The target is a SnoaL-like domain-containing protein, and the binder is a 75-residue minibinder.

Target sequence: MSPFDGVSPEQFIADFMTSFTDEIVRGEEDPGPIVDRYYTPDMIQIADGVRIDRDKLIAHIRPVRKNLTHYRLEVHEALASGNRIAARFTLHGQMRKKAVATEVHFFGELAADGRMSRAHQLTRALPTGQGGQGGQPAPGKEEA

Starting binder sequence: FEGLSDEEVEELFWEEDPHNFLGPPGNFNEVAAMSEEEFRLLERRIEVLEERGEEEDEDELKVLRLYREFWEKNH

Structure prediction before any mutation:
Amino acid sequence: MSPFDGVSPEQFIADFMTSFTDEIVRGEEDPGPIVDRYYTPDMIQIADGVRIDRDKLIAHIRPVRKNLTHYRLEVHEALASGNRIAARFTLHGQMRKKAVATEVHFFGELAADGRMSRAHQLTRALPTGQGGQGGQPAPGKEEA
Amino acid sequence: FEGLSDEEVEELFWEEDPHNFLGPPGNFNEVAAMSEEEFRLLERRIEVLEERGEEEDEDELKVLRLYREFWEKNH
């Protein structure tokens, strides 16, 4: 069964990344179980040339949870073929007092159950302070 | 950075390099682009957390050590 049945590639990546980020940011749950719902135990992600396994991905969660107050995902395009998906998206976030944005070029491979088993990504930080730029909403305020 | 409190080091670190963490599991291109001054700040943050030795900081330390290793490999 294709993990993409009935869902556009754009909608799939939006749902996947938003749900994962929501659990990271708003949860108090231990990171391991969160990662296990989205990635296989033997997952490998190559991020800007760095090999990231499950333990390294788990370690990233608590620093993000502590410091990211607001976020928004903007999917630009995506394509899928078989169990593979490619997407370009921007994650906008408020990291403490700073509004930041990262554009991600992403290639993923999914297991039959819809969990990510392999991924490659390249990232590019976007200029901060974009409050007057058309087409992008400003991140939320720094205070909760 | 040697004159800053642990809290001041933390605040400065997050003011200078917040992009490093936004791009799961990190924006390693931004890590590689850090200046030597930013790298010394990263090292100072690691020292602060290592000296405190608190379990709650173990995940951040693992990430920061990856960032340190990657920066050093690219410089």

All the effects on binding described here are predicted by computation, as are the structures; none has been measured.

The first variant is built on the starting design, which serves as the first parent sequence, and carries two edits: Pro24 to Leu in the loop after helix 1, and Glu72 to Arg near the end of helix 4. It is expected to be a much weaker binder. In the parent sequence, the backbone of Pro24 hydrogen-bonds to the target's Gln45 and Gln121. Leu24 only grazes the target's His60 and Gln121, and the whole binder shifts in its modelled pose. Residue 72 has no steady target contact before or after. The lost backbone bonds may be part of the cost, but the pair of edits leaves the cause open.

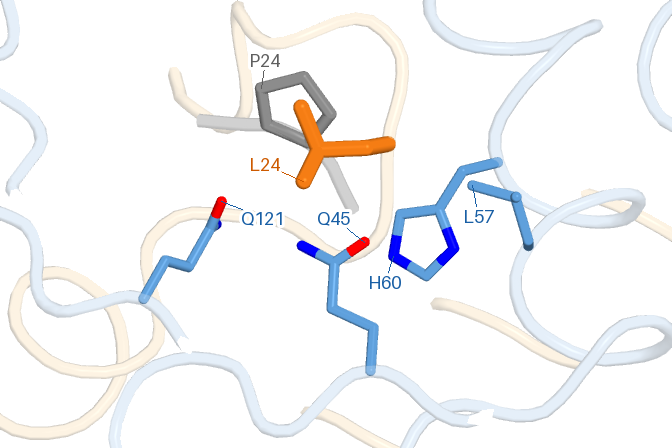
Pro24 to Leu, with the old side chain in gray, the new one in orange, and the target's Gln45, Leu57, His60 and Gln121 in blue. The close-ups each come from a single predicted structure, whose polar contacts are dashed; a bond that most other predictions lack is treated as absent in the text.

The next variant changes Phe21 to Tyr and Leu22 to Ile in helix 1, Phe28 to Ile at the start of helix 2, and Lys62 to Val in helix 4. Computed binding goes down sharply. In the parent sequence, Phe21 lies against the target's His60, Pro63 and Met95, Leu22 against Leu91, Val100 and Ala101, Phe28 against Asp48, Val50 and Ile52, and Lys62 against Ala59. The model finds no trustworthy placement for the variant, so its new contacts cannot be read and no single edit can be blamed.

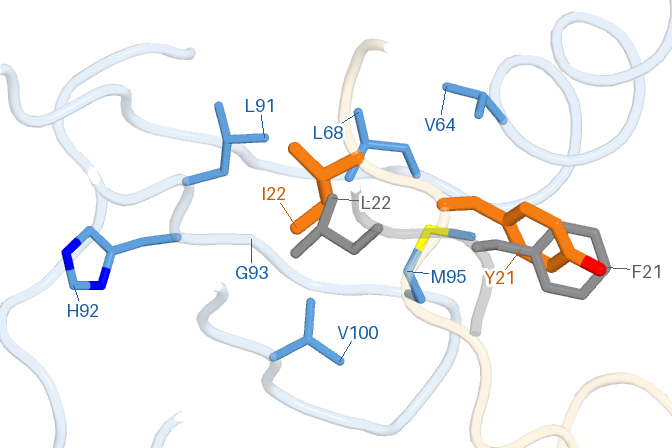
Leu22 to Ile and Phe21 to Tyr, with target residues including Leu91, Met95 and Val100.

Here Pro24 to Leu is the only edit, on the same parent sequence. The variant comes out far behind in the prediction, so this edit alone is enough for a large loss in this background. Leu24 now sits among the target's Met17, Phe89 and Leu91, a nonpolar setting that suits leucine, but the backbone hydrogen bonds to Gln45 and Gln121 are gone. Losing those polar links probably outweighs the new nonpolar contact. Elsewhere, Glu10 and Trp14 lose contact with the target's Arg96 and Met95 respectively, while Lys62 gains a salt bridge with Asp55.

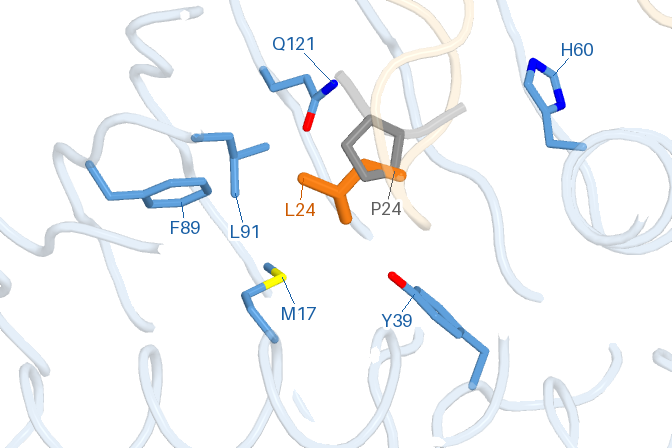
Pro24 to Leu, with target residues including Met17, Phe89, Leu91 and Gln121.

Four edits come together next: Trp14 to Phe, His19 to Arg and Phe21 to Tyr in helix 1, and Glu51 to Arg in helix 3. The variant is less likely to bind, by the model. Phe14 still touches the target's Asn67 and Arg96 but no longer reaches Met95, as the larger tryptophan does. Tyr21 keeps Met95 but loses His60 and Pro63, along with the backbone hydrogen bond to His60. Arg19 gives up a light touch on Val100, and residue 51 has no steady contact either way. The reduced nonpolar contact at 14 and 21 may explain the loss, though the edits cannot be separated.

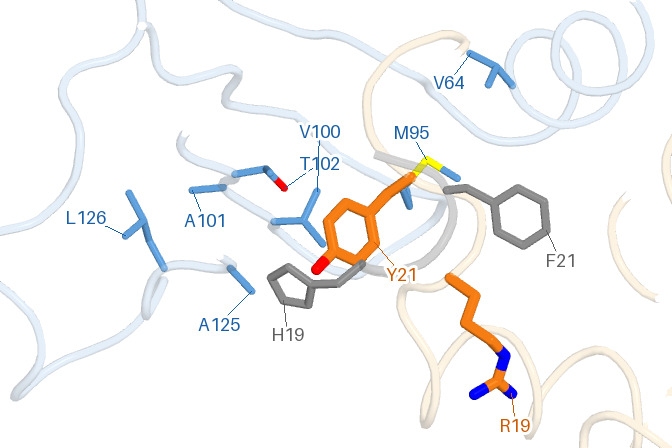
Phe21 to Tyr and His19 to Arg, with target residues including Met95, Val100 and Ala125.

A single edit follows, Phe28 to Met at the start of helix 2. It is predicted to impair binding severely. Met28 keeps the backbone hydrogen bond to the target's Asp48 and still rests against Asp48 and Val50, but contact with Ile52 disappears. The aromatic ring of phenylalanine probably fills this nonpolar patch better than methionine's slim, flexible chain.

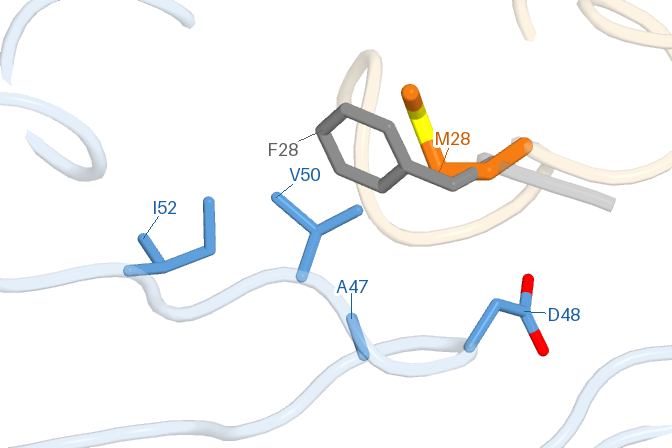
Phe28 to Met, with the target's Ala47, Asp48, Val50 and Ile52.

Another four-edit variant takes Glu10 to Leu in helix 1, Gly23 to Leu in the loop, and Asp59 to Asn and Leu66 to Thr in helix 4. It is expected to be a far weaker binder. In the parent sequence, Glu10 forms salt bridges with the target's Lys66 and Arg96, and Asp59 forms one with Arg62; Leu66 lies against Lys56, and Gly23 has no steady contact. Leucine and asparagine carry no charge, so both sets of salt bridges must go. That is a plausible cost, but the variant has no reliable pose and the shares cannot be divided.

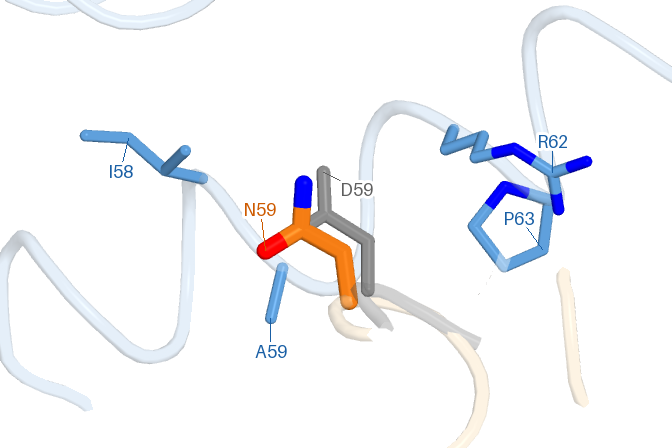
Asp59 to Asn, with the target's Ile58, Ala59, Arg62 and Pro63.

The following variant changes Glu30 to Asp in helix 2, and Glu60 to Lys, Lys62 to Met and Leu66 to Val in helix 4. By the model, it is much less likely to bind. The parent side chains rest against the target's Ala125, Pro63, Ala59 and Lys56, in that order. With no dependable placement for the variant, the contacts do not show which replacement matters.

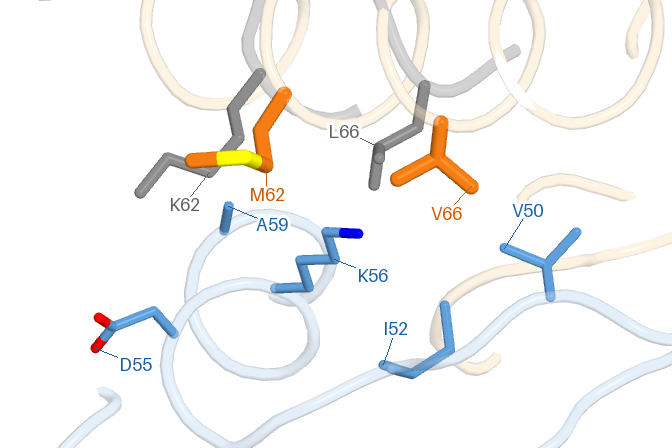
Leu66 to Val and Lys62 to Met, with target residues including Asp55, Lys56 and Ala59.

Two edits make up the next variant: Asn20 to Leu in helix 1 and Lys62 to Glu in helix 4. It comes out ahead in the prediction, and both edits are carried forward into a new parent sequence. Leu20 lightly touches the target's His60, where asparagine had no steady contact. Glu62 rests against Ala59 just as lysine did. Around them, hydrogen bonds are redistributed: the backbones of Pro25 and Asn27 gain bonds to Gln121 and to Asp48 and Thr123, while Asn29 loses its bonds to Asp48 and Thr123. These contacts do not single out a cause, and the gain belongs to the pair.

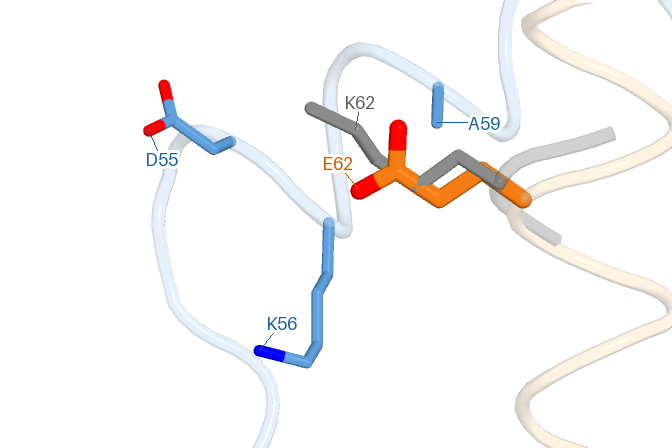
Lys62 to Glu, with the target's Asp55, Lys56 and Ala59.

On this parent sequence, Glu10 becomes Leu, Leu22 becomes Tyr, Asn29 becomes Asp and Phe70, in helix 4, becomes Tyr. Computed binding drops by a large margin. The residues replaced include Glu10, in a salt bridge with the target's Arg96; Leu22, against Leu91, Met95, Val100 and Ala101; Asn29, against Asp48; and Phe70, against Val50. An aspartate beside the target's Asp48 would put two negative charges close together, one possible cost among several. No confident pose emerges to test this.

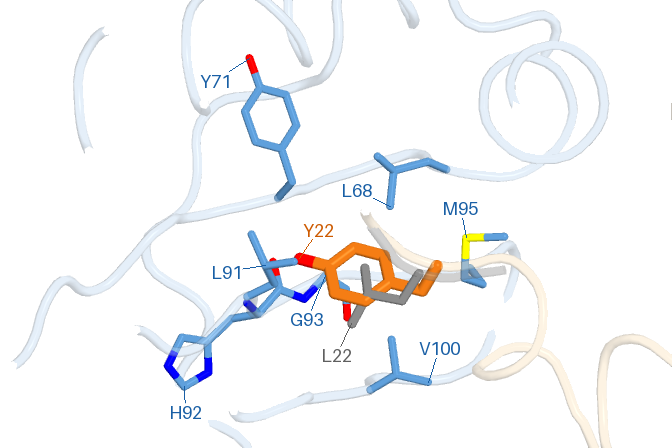
Leu22 to Tyr, with target residues including Leu91, Met95 and Val100.

Now His19 to Arg in helix 1 is tried alone. The prediction puts this variant behind the parent sequence. Arg19 keeps contact with the target's Ala125 and adds Val100, but both are nonpolar, so the charge probably gains little there. Asn29 recovers its hydrogen bonds to Asp48 and Thr123, while backbone bonds from Gly23 to His60 and from Asn27 to Asp48 and Thr123 are lost.

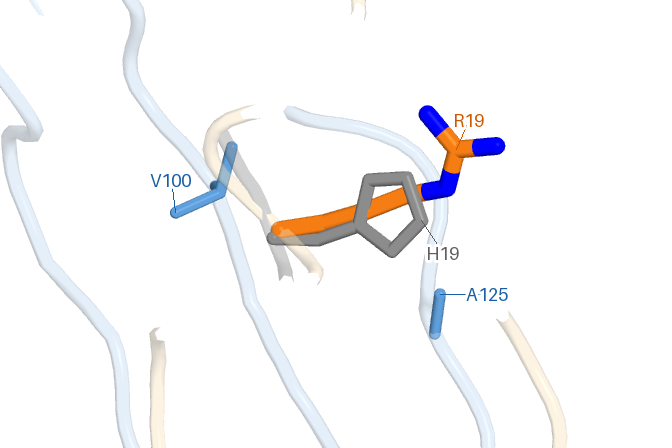
His19 to Arg, with the target's Val100 and Ala125.

The next set is Trp14 to Gln and Leu22 to Tyr in helix 1, with Leu66 to Phe and Phe70 to Met in helix 4. The model expects much weaker binding. Trp14 had covered the target's Asn67, Met95 and Arg96, and Leu22 a nonpolar patch around Leu91 and Val100. Replacing both with more polar side chains may hurt, but the variant's own contacts are unresolved and the four edits remain entangled.

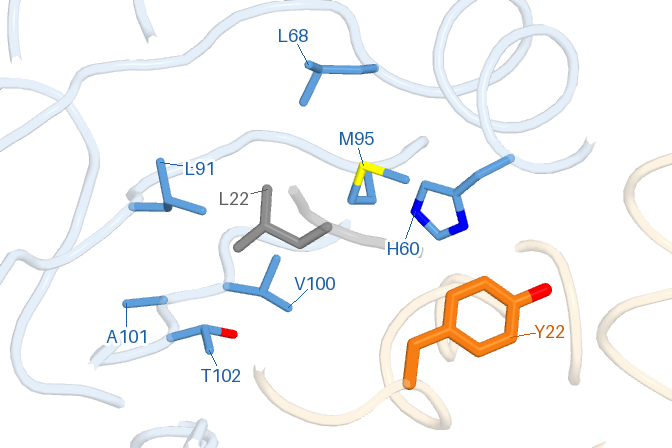
Leu22 to Tyr, with the variant laid onto the earlier design's pose and target residues including Leu91, Met95 and Val100.

Phe28 to Trp in helix 2 is paired with Glu60 to Arg in helix 4. This variant falls far behind in the prediction. Phe28 had sat against the target's Ala47, Asp48, Val50 and Ile52, and Glu60 had lightly touched Pro63. Tryptophan is aromatic too, but its greater size may not fit where phenylalanine does. The accompanying charge reversal at 60 and the lack of a settled pose keep that uncertain.

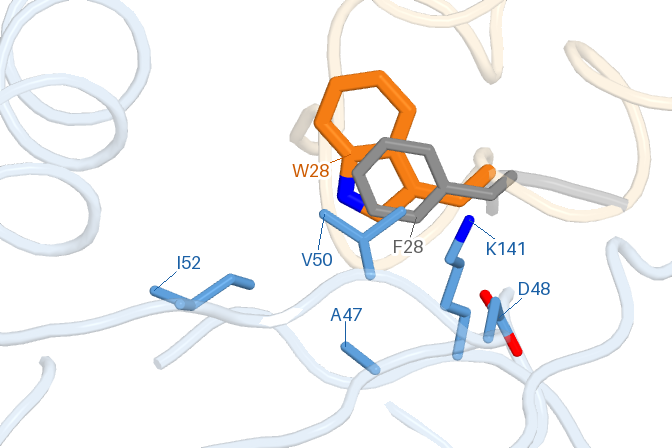
Phe28 to Trp, with target residues including Ala47, Asp48, Val50 and Ile52.

One edit stands alone here: Asp17 to Leu in helix 1. It is predicted to improve binding, and Leu17 joins the parent sequence. Neither side chain has a steady target contact, so any effect must be indirect. Backbone hydrogen bonds appear from Leu22 to the target's Thr102, Pro24 to Gln121 and Pro25 to His60, while those from Gly23 to His60 and Pro25 to Gln121 disappear, as does His19's contact with Ala125. This exchange does not clearly explain the gain.

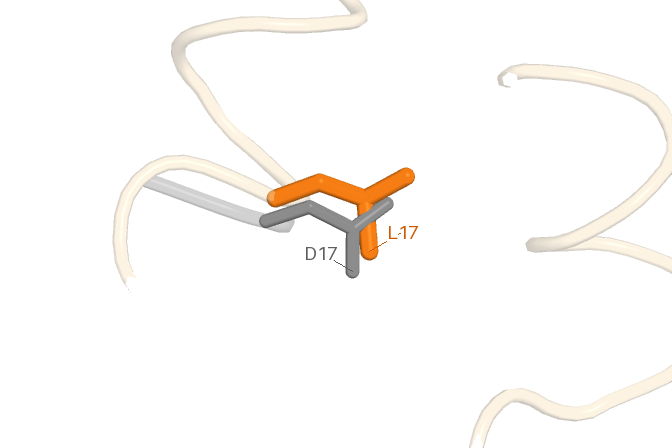
Asp17 to Leu, with no target residue close enough to be drawn.

Pro24 to Leu returns, now with Leu66 to Met in helix 4. Predicted binding is essentially unchanged, so neither edit is kept. Leu24 touches the target's Leu91, and its backbone hydrogen-bonds to both Gln45 and Gln121, which may be why leucine is tolerated here. Met66 keeps Lys56 and adds His60. Tyr67 gains a hydrogen bond to His60, while Phe21 loses its backbone bond to the same residue.

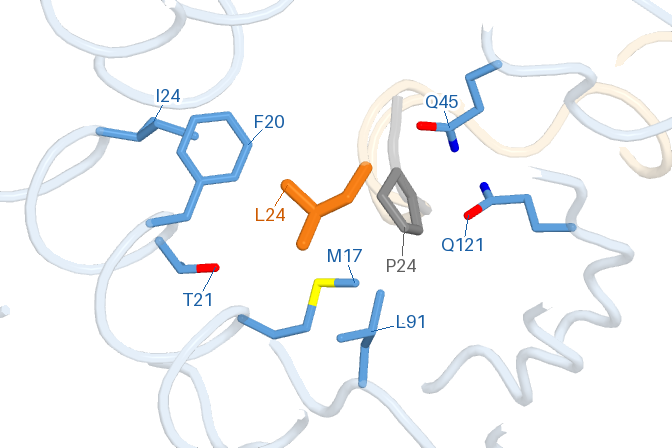
Pro24 to Leu, with target residues including Gln45, Leu91 and Gln121.

The next variant combines Glu10 to Val, Asn29 to Lys, Asp57 to Pro at helix 4, and Glu62 to Leu. It is expected to bind far more weakly. Val10 loses the salt bridge with the target's Arg96. Lys29 retains a backbone hydrogen bond to Asp48 but loses the side-chain bonds to Asp48 and to the backbone of Thr123. Leu62 still rests against Ala59, and residue 57 makes only slight contact in either form. The lost polar contacts at 10 and 29 are likely contributors, though not separable ones.

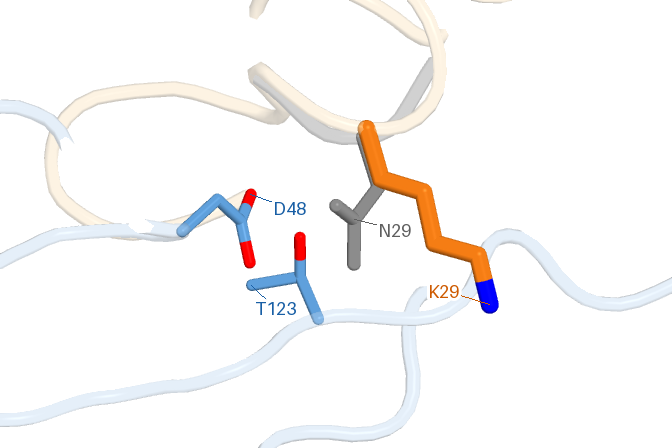
Asn29 to Lys, with the target's Asp48 and Thr123.

Four edits follow: Pro18 to Gly in helix 1, Pro24 to Tyr in the loop, and Glu62 to Lys and Phe70 to Tyr in helix 4. The model sees no real difference, and the parent sequence stands. Gly18 gives up nearly all of proline's contact with the target's Met95, Lys98 and Val100. Tyr24 lies against Phe20 and His60, hydrogen-bonds to Thr21, and keeps a backbone bond to Gln45. Tyr70 still touches Val50 and adds a hydrogen bond to the backbone of Asp48. Gains and losses may roughly cancel.

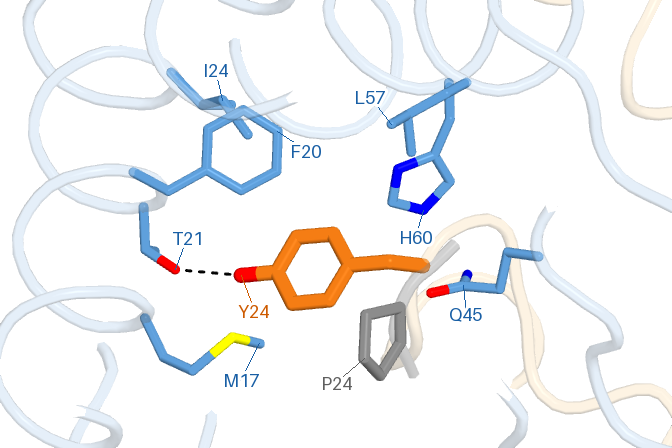
Pro24 to Tyr, with target residues including Phe20, Thr21, Gln45 and His60.

This variant carries His19 to Arg in helix 1, Gly23 to Ser and Pro24 to Leu in the loop, and Phe70 to His in helix 4. It is more likely to bind, by the model, and all four edits enter the parent sequence. Ser23 hydrogen-bonds to the target's Gln121, a contact glycine cannot make with a side chain. Leu24 keeps its backbone bond to Gln121 and rests against His60 and Val64. His70 still touches Val50, and Arg19 touches Val100 only lightly, as histidine did. The added polar contact at 23 may help, but the gain belongs to the set.

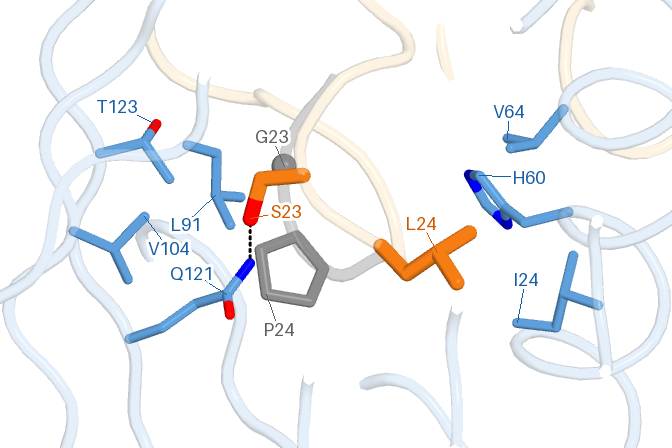
Pro24 to Leu and Gly23 to Ser, with target residues including His60, Val64 and Gln121.

Trp14 to His in helix 1 is next combined with Asn27 to Leu in the loop. Computed binding goes down. His14 hydrogen-bonds to the target's Asn67 and still touches Arg96, but contact with Met95 is lost. Leu27 gives up asparagine's hydrogen bond to Thr102 and lies against Thr102 and Thr123 instead. Arg19 gains a hydrogen bond to the backbone of Leu126, evidently without making up the difference. Histidine's smaller, more polar ring probably covers Met95 less well than tryptophan, although the edit at 27 may share the cost.

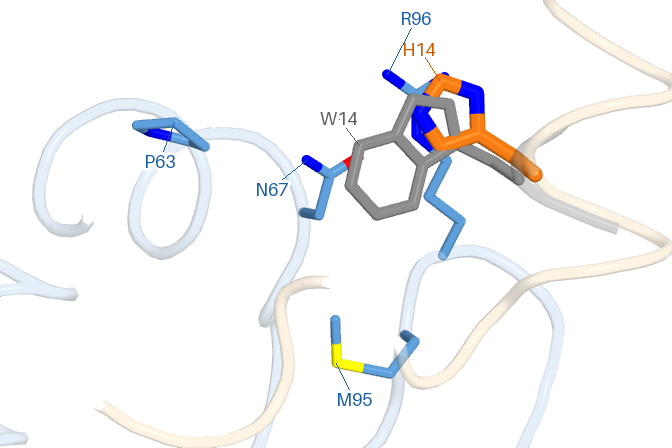
Trp14 to His, with the target's Pro63, Asn67, Met95 and Arg96.

In the last variant, Leu66 to Ala in helix 4 is the sole edit. It scarcely moves the prediction, and the parent sequence is retained. Ala66 is too short to keep leucine's contact with the target's Lys56, and Phe28 loses its touch on Ala47. The contact at 66 therefore seems to contribute little.

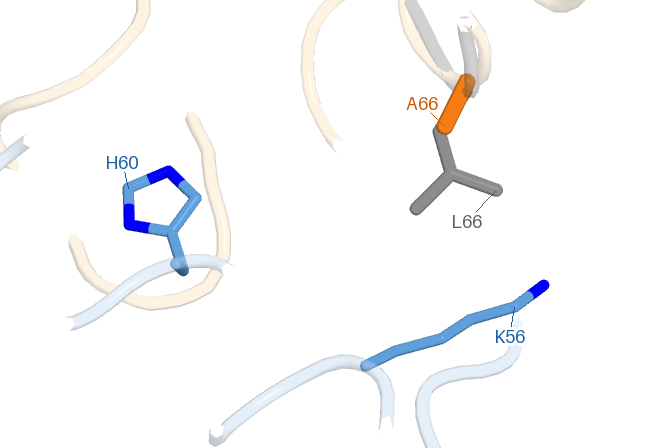
Leu66 to Ala, with the target's Lys56 and His60.

The best design overall is thus the parent sequence carrying Leu17, Arg19, Leu20, Ser23, Leu24, Glu62 and His70, and it is predicted to bind far better than the starting design.

Final binder sequence: FEGLSDEEVEELFWEELPRLFLSLPGNFNEVAAMSEEEFRLLERRIEVLEERGEEEDEDELEVLRLYREHWEKNH

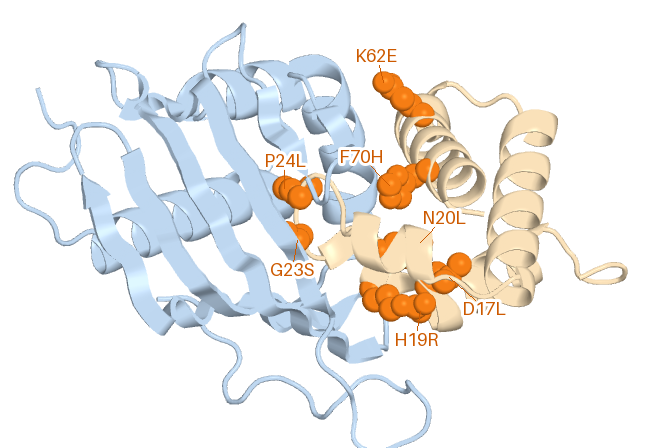
The whole final complex, with the target in pale blue, the binder in pale orange, and side chains that differ from the start as orange spheres.

For this target, the predictions favor a binder whose first helix combines acidic and nonpolar side chains. Glu10 pairs with the target's Arg96, and every variant that replaces it with a nonpolar residue falls far behind, though always alongside other edits. Trp14 covers Asn67, Met95 and Arg96; phenylalanine, glutamine and histidine all appear in weaker variants, again in company. Leu22 suits the nonpolar patch of Leu91, Val100 and Ala101, while isoleucine and tyrosine occur there only in much weaker combinations.

In the loop, the predictions favor keeping a backbone hydrogen bond from residue 24 to Gln45 or Gln121. Leucine there is costly when both bonds vanish, yet acceptable when at least one remains. Ser23 adds a side-chain bond to Gln121. At position 28, phenylalanine is the clearest requirement: methionine alone brings a large predicted loss, and isoleucine and tryptophan fare no better in combinations. Asn29 offers polar contacts to Asp48 and Thr123 that aspartate and lysine have not usefully replaced.

On helix 4, Asp59 pairs with Arg62, and keeping that negative charge looks prudent. Lysine or arginine at 60 appears only in much weaker combinations. Position 66 is forgiving, since alanine changes little, and position 70 accepts histidine or tyrosine in some backgrounds. Leu17 helps without touching the target, while Arg19 is unfavorable alone but acceptable within the final set. Overall, the predictions advise against giving up the acidic partners of the target's arginines, shrinking the aromatic contacts at 14 and 28, or breaking the loop's hydrogen bonds to the target's strands.